# Designing a minibinder against phosphoesterase HXTX

This site on phosphoesterase HXTX from Halobacteriales posed a mixed chemical problem: strand backbones needed hydrogen-bond partners, hydrophobic side chains needed cover, and several arginines lay among them.

Target sequence: MVAKRLATDDHPASVVEARAREVLADQPAVAVRITGVDWFAEPTSGTAPVVYLAVESPGLHDLHRTLCDAFHTVPRLEGEEYTPHVTVARGGDRASGRRLLDRDIEPIEWVVDELAFYDAARVVESGRVSLG

Starting minibinder, 93 residues: SKEIIIYPPFLPKKVIKLAIEVLEEYAGKKEIRQIIVNILNNPDPDPEEVDILYVFLLIKGVKFDYSGKLKKNVKKIKKAAKKVLKKEGVKVN

Predicted starting complex, target first:
Amino acid sequence: MVAKRLATDDHPASVVEARAREVLADQPAVAVRITGVDWFAEPTSGTAPVVYLAVESPGLHDLHRTLCDAFHTVPRLEGEEYTPHVTVARGGDRASGRRLLDRDIEPIEWVVDELAFYDAARVVESGRVSLG
Amino acid sequence: SKEIIIYPPFLPKKVIKLAIEVLEEYAGKKEIRQIIVNILNNPDPDPEEVDILYVFLLIKGVKFDYSGKLKKNVKKIKKAAKKVLKKEGVKVN
């Protein structure tokens, strides 16, 4: 469940993470809710389709927007297009994926009170920050 | 990729269980292994792909220290997933 992608092309990853920590310092913990199964039939990148658990969270959208005010917004993926989700699978049979869209889900709710920083270039989690 | 990805590192067990159920309904158990092989062959997996590997290890009952230390080392997660697939007779390249 990605909250934001931060480019490190122009600045070192340590500098970008430090700035993100400043932006997140006053951010409250975020309530999230899984409400159904959905898909990206034609994702912006990667293998299609992407089957996912749909996330409803006004707080996560607010968190994402706060980060977009401070960092570059990735076109077609972030900002107004931001769709929080828990990825289940990529690729596979589209007819099977379409049938899953009708699956009823008992909602699952929890609070996100911690975020991790994943340094994609080094393939490691570089740090964490608490919310609330 | 030159990026930092921000994500919540914790998913409740109920969410993981639901993800497993949906994956099994979407794909047979053989297809789940192929999904894992495809992620392992990706040299630059994102955190969502790493989360899929983590769910796979939980399904297989692999005992790890799942503290924050494990999540800091994606290479260890990949190695563990490869080991499980090899024990099941699946080729990983």

Nothing was measured at the bench; all structures and binding outcomes were computed.

Initially, the binder's first strand paired with target strands around L6 and Y118, while its first helix lay across target L53, V88 and I108.

## D46->Y, V50->M and K71->W

Predicted binding stayed about level with the starting design. Binder loop residue D46 lost its salt bridge to target R5, and none of the new side chains found a steady partner. That bridge appeared dispensable, and the starting design was kept.

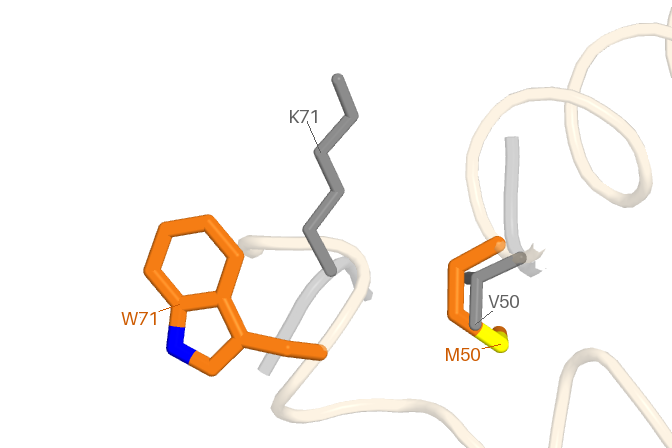
K71->W and V50->M, with the old binder laid onto the new pose, old side chains gray and new ones orange; target residues, otherwise blue, are too distant to be drawn. Dashes in these pictures mark polar contacts in a single prediction; the discussion ignores those that don't recur across predictions.

## V74->P

The binder bearing V74->P was predicted to outperform the starting design. In helix 4, valine had only grazed target V123, whereas proline rested against both V123 and Y118. Its compact ring probably covered these nonpolar groups better. This became the best design so far.

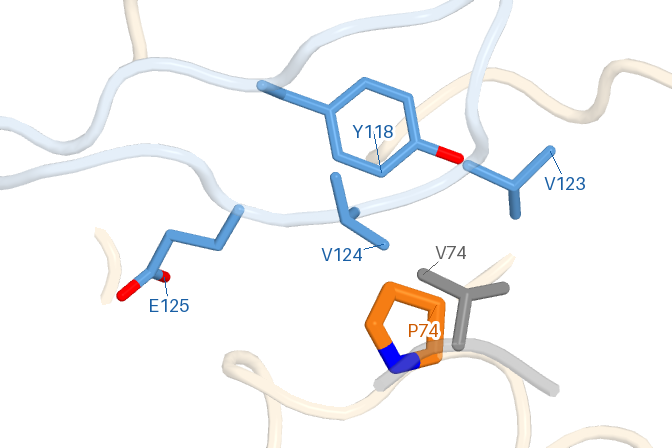
V74->P with target Y118, V123, V124 and E125.

## I5->V, Y7->V and E49->V

This combination was computed to be unfavorable. On the binder strand, V5 preserved the isoleucine's contacts, but V7 gave up packing against target A116 and Y118 and a hydrogen bond to E125, touching V2 instead. Binder position 49 lost a marginal contact with target R90. Removing the tyrosine was a plausible cause, though not an isolated one.

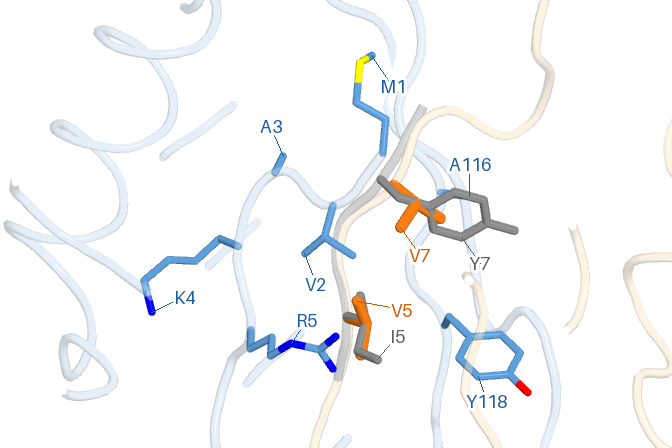
I5->V and Y7->V with target V2, R5, A116 and Y118.

## L23->F

In the model, this variant behaved much like the best design so far. The helix 1 leucine had touched target V88, and phenylalanine reached A89 as well. The extra contact brought no evident benefit, so leucine stayed.

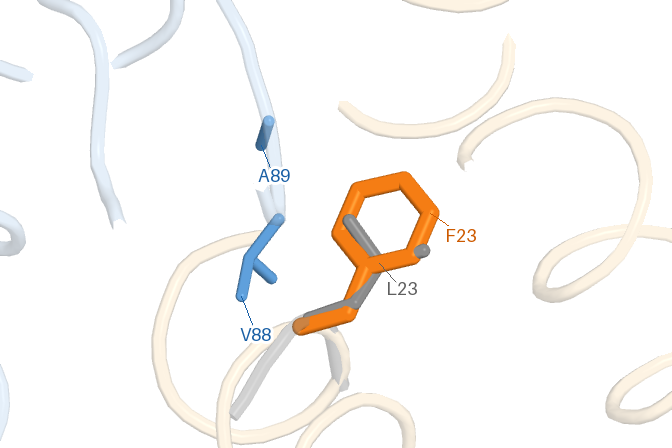
L23->F with target V88 and A89.

## K2->M

With K2->M, predicted binding deteriorated. This residue near the binder's N terminus kept its backbone hydrogen bonds to target T8 and added packing there, while binder E48 lost contact with target V2. The contacts offered no clear explanation.

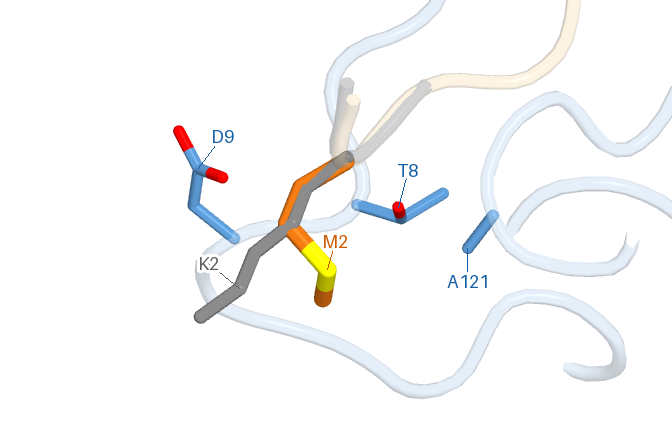
K2->M with target T8, D9 and A121.

## I6->H, E21->Y and I52->L

This binder was predicted to fall far short of the best design so far. Strand residue I6 had nestled among target L6, L67, L115 and F117; histidine instead sat by M1 and V112, and the pose shifted. Binder Y21 replaced a salt bridge to target R103 with a hydrogen bond, and binder L52 lost the packing against target T87, V88 and A89. Polar histidine probably suited the hydrophobic pocket poorly, but all three substitutions could have contributed.

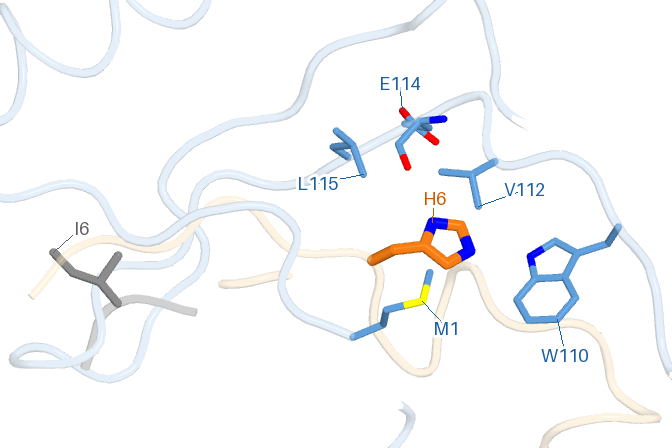
I6->H, with the old binder laid onto the new pose, beside target M1, W110, V112 and E114.

## E48->L

The prediction for E48->L was unfavorable. In helix 3, glutamate had touched target V2 and T87 and hydrogen-bonded to the latter; leucine retained only V2. That hydrogen bond had also vanished harmlessly in the first variant, so a poor fit of leucine in polar surroundings seemed the likelier explanation.

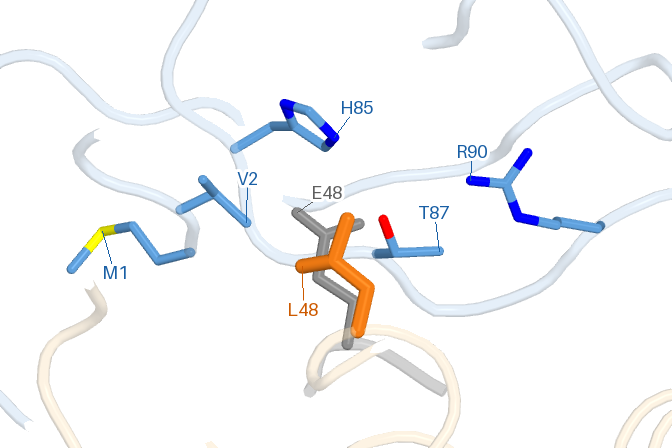
E48->L with target V2, H85, T87 and R90.

## I4->V, P8->W and K75->W

This variant was modelled as a compromised binder. Shortening strand residue I4 removed contact with target D119. Binder loop residue W8 traded target L115 for L60 and gained a backbone hydrogen bond to M1, while binder W75 had no steady partner. Losing the rigid proline just after the strand may have mattered, but it was not tested alone.

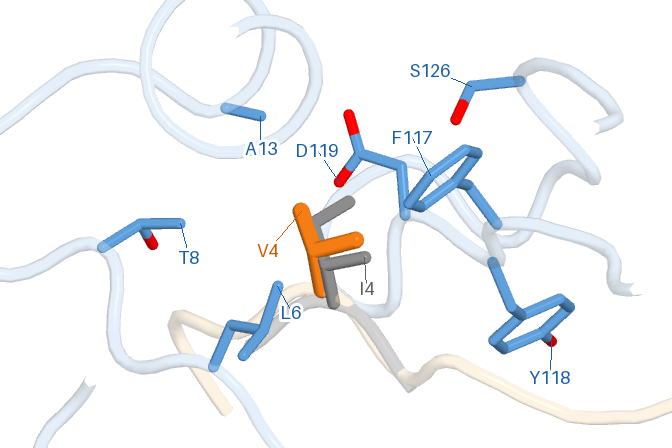
I4->V with target L6, A13, F117 and D119.

## Y7->L, P47->D and G68->N

Computed binding declined relative to the best design so far. Binder L7 kept its backbone bond to target A116 but none of the tyrosine's side-chain contacts. Binder position 47 let go of target Y118, and position 68 lost a faint contact with target R128. Two substitutions thus withdrew packing from Y118, a possible shared cause.

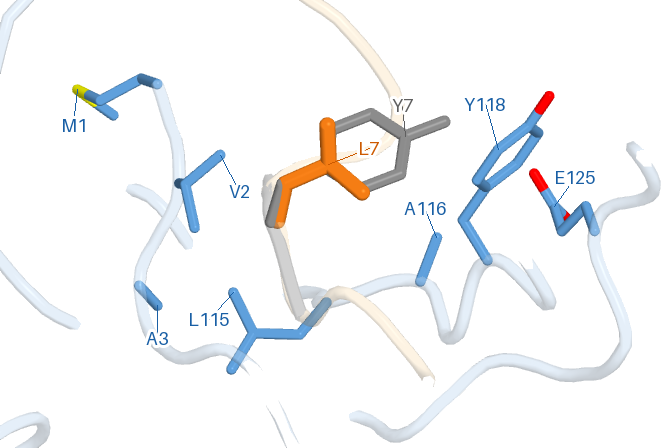
Y7->L with target A116, Y118 and E125.

## V15->F, Y26->F and I52->K

The binder carrying these was predicted to underperform by a wide margin. In helix 1, F15 reached more hydrophobic target residues, including L53 and V86, while F26 kept its packing but lost the hydrogen bond to the target G91 backbone. Binder K52 held target V88 but lost T87 and A89. Crowding, the missing hydroxyl or a charge beside nonpolar surface could each have been responsible.

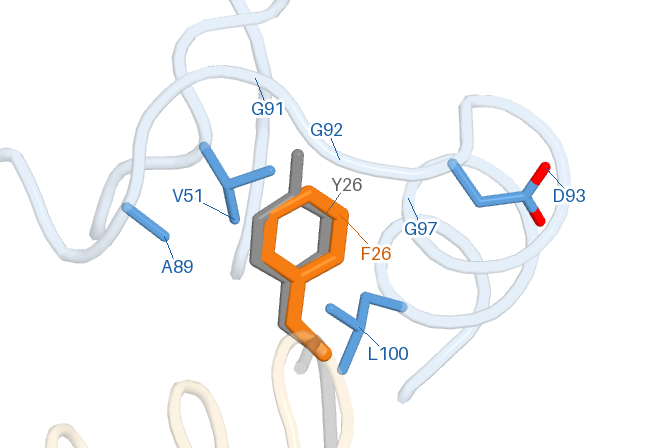
Y26->F with target V51, A89, G91 and L100.

## P47->D

Alone, P47->D was computed to be unfavorable. Proline at the start of helix 3 had leaned on target Y118, whereas aspartate made no lasting contact; binder I5 and D46 also disengaged from target R5. A carboxylate was presumably a poor replacement for a nonpolar ring against tyrosine, and may have contributed to the earlier setback involving this substitution.

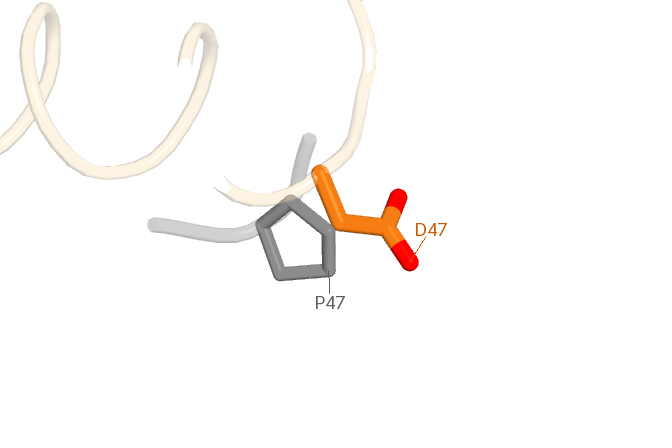
P47->D, with the old binder laid onto the new pose and no target residue near enough to draw.

## Y7->L, P9->K and Y26->F

This variant behaved as a weaker binder in the model. Binder position 7 again lost target Y118 and E125, and position 26 its bond to target G91. Binder loop residue K9 gained a salt bridge to target E125 but sat near the positive charge of R128. The individual effects could not be separated.

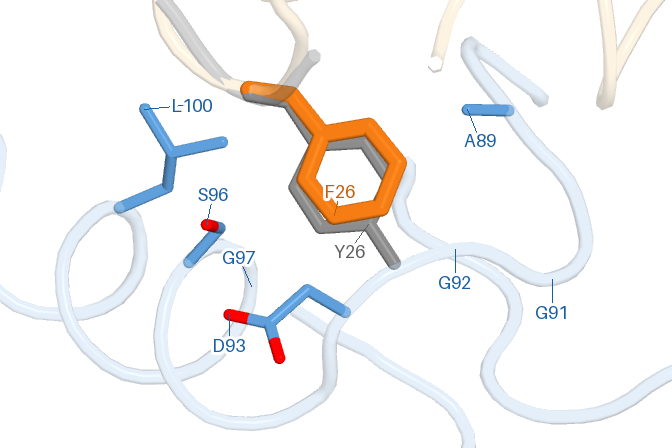
Y26->F with target A89, G91, S96 and L100.

## I4->K

Predicted binding was essentially unchanged. The binder strand kept its backbone pairing with target L6, while lysine exchanged packing against F117 and D119 for a salt bridge to E17 and a hydrogen bond to S126. Polar gains apparently offset the lost packing, and isoleucine was retained.

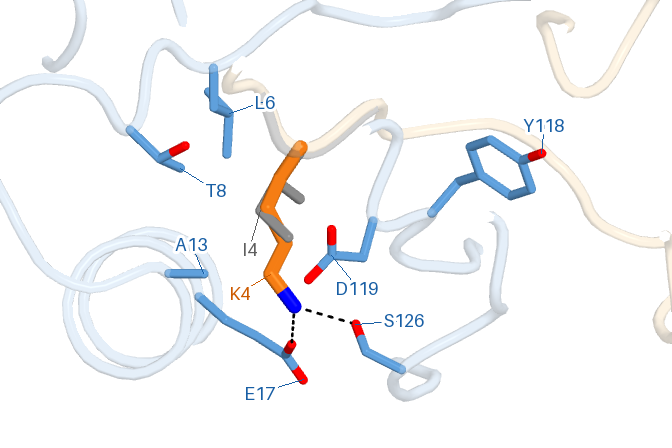
I4->K with target L6, A13, E17 and S126.

## E48->P

The binder bearing E48->P was expected to perform like the best design so far. Proline, like leucine, kept target V2 and lost T87, so that loss alone could not explain the leucine result. Proline may simply have suited the first turn of the helix. Glutamate stayed.

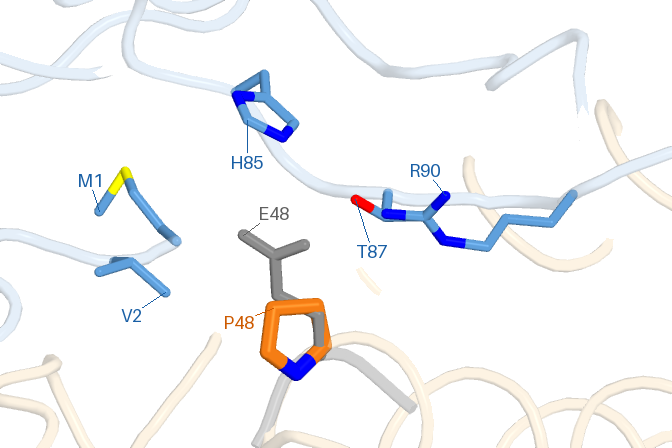
E48->P with target V2, H85, T87 and R90.

## E3->K

This charge reversal had no appreciable computed effect and was not kept. The strand residue lost its salt bridge and placed a positive charge near target R5, but preserved backbone bonds to target T8 and A120 and added packing against A120. Backbone pairing seemed to matter more than charge here.

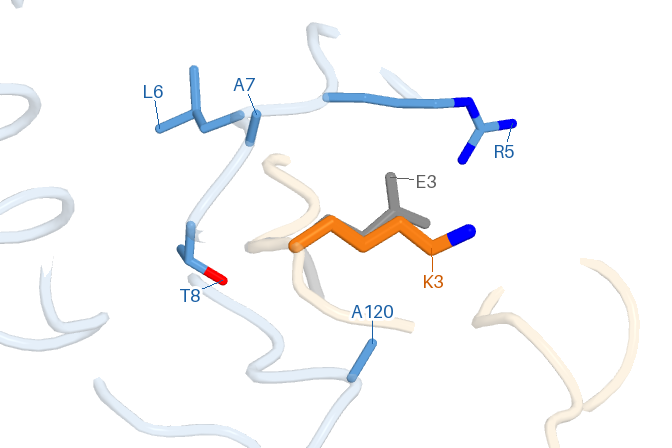
E3->K with target R5, T8 and A120.

## K75->W

This variant was modelled as equivalent to the best design so far and was set aside. The helix 4 lysine had only brushed target R122 and V123, and tryptophan made no stable contact. This suggested that I4->V, P8->W or both lay behind the earlier decline involving K75->W.

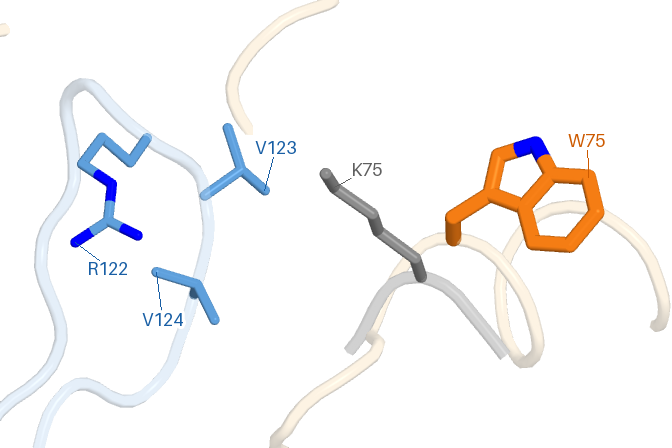
K75->W with target R122, V123 and V124.

## A19->M

Predicted binding improved greatly. Alanine in helix 1 had scarcely reached target L53 and V88, whereas methionine settled against V86. Its long, flexible side chain probably filled spare room over the hydrophobic strand surface. Binder D46 also gained a salt bridge to target R90. A19->M was carried forward alongside V74->P.

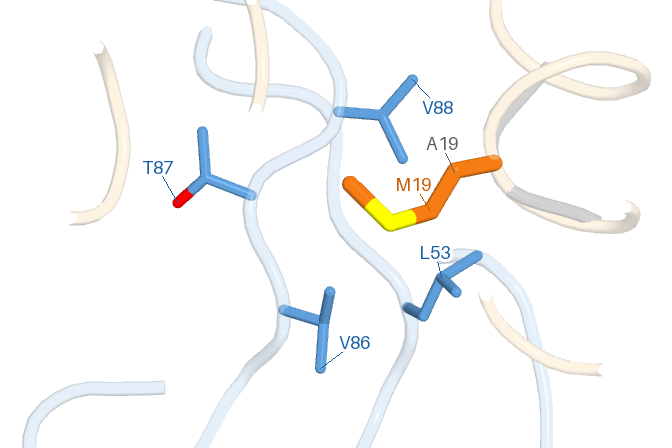
A19->M with target L53, V86, T87 and V88.

## D44->K, F64->I and L70->I

The binder with these loop substitutions was predicted to outperform the best design so far. Binder K44 kept contact with target V123 and added packing and a hydrogen bond to the A121 backbone. Binder position 64 remained off the interface, and position 70 kept its backbone bond to target R128. Binder K72 and K75 gained hydrogen bonds, while S1 and K71 lost theirs. Lysine's reach offered the most direct explanation, but no variant isolated it. All three were kept.

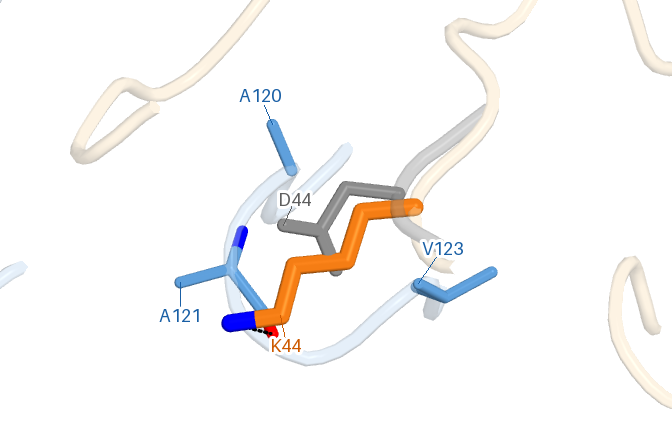
D44->K with target A120, A121 and V123.

## The final design and what the target wanted

The overall best design combined A19->M, D44->K, F64->I, L70->I and V74->P. It was predicted to bind far better than the start, with a confidently modelled interface.

Final sequence: SKEIIIYPPFLPKKVIKLMIEVLEEYAGKKEIRQIIVNILNNPKPDPEEVDILYVFLLIKGVKIDYSGKIKKNPKKIKKAAKKVLKKEGVKVN

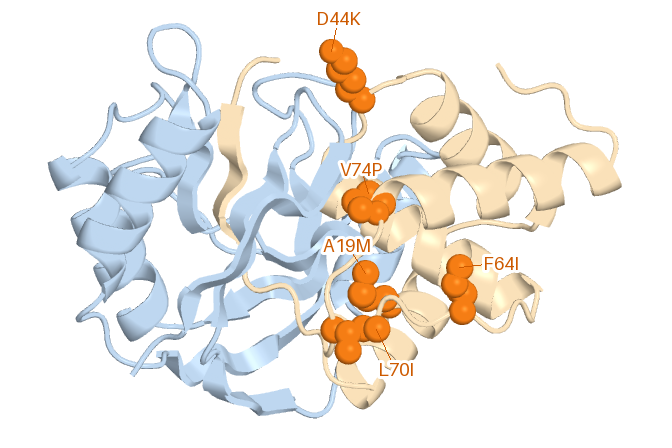
The final complex, with the target pale blue, the binder pale orange and side chains that differ from the start as orange spheres.

The predictions favored a binder strand paired through its backbone along positions 3 to 7, with hydrophobic I6 among target L6, L67, L115 and F117. Binder positions 3 and 4 each tolerated lysine. Around target Y118, the favored binder residues were rings: P47 and P74, both supported by single substitutions, and Y7, changed only in combinations.

On helix 1, they favored nonpolar side chains at 15, 18, 22 and 23, and especially methionine at 19 against target V86. Binder Y26 and I52 looked worth preserving, although neither was tested alone. Polar contacts completed the interface, from binder E21 and E25 to target R103, binder D46, E48 and E49 to target R90, and binder K44 to target A121.

The predictions argued against methionine at binder position 2, aspartate at 47, leucine at 48 and, less certainly, a polar residue at 6. Larger aromatics at 23 or 75 added nothing; the clearest predicted gains came where a compact or flexible nonpolar side chain turned a glancing contact into steady packing.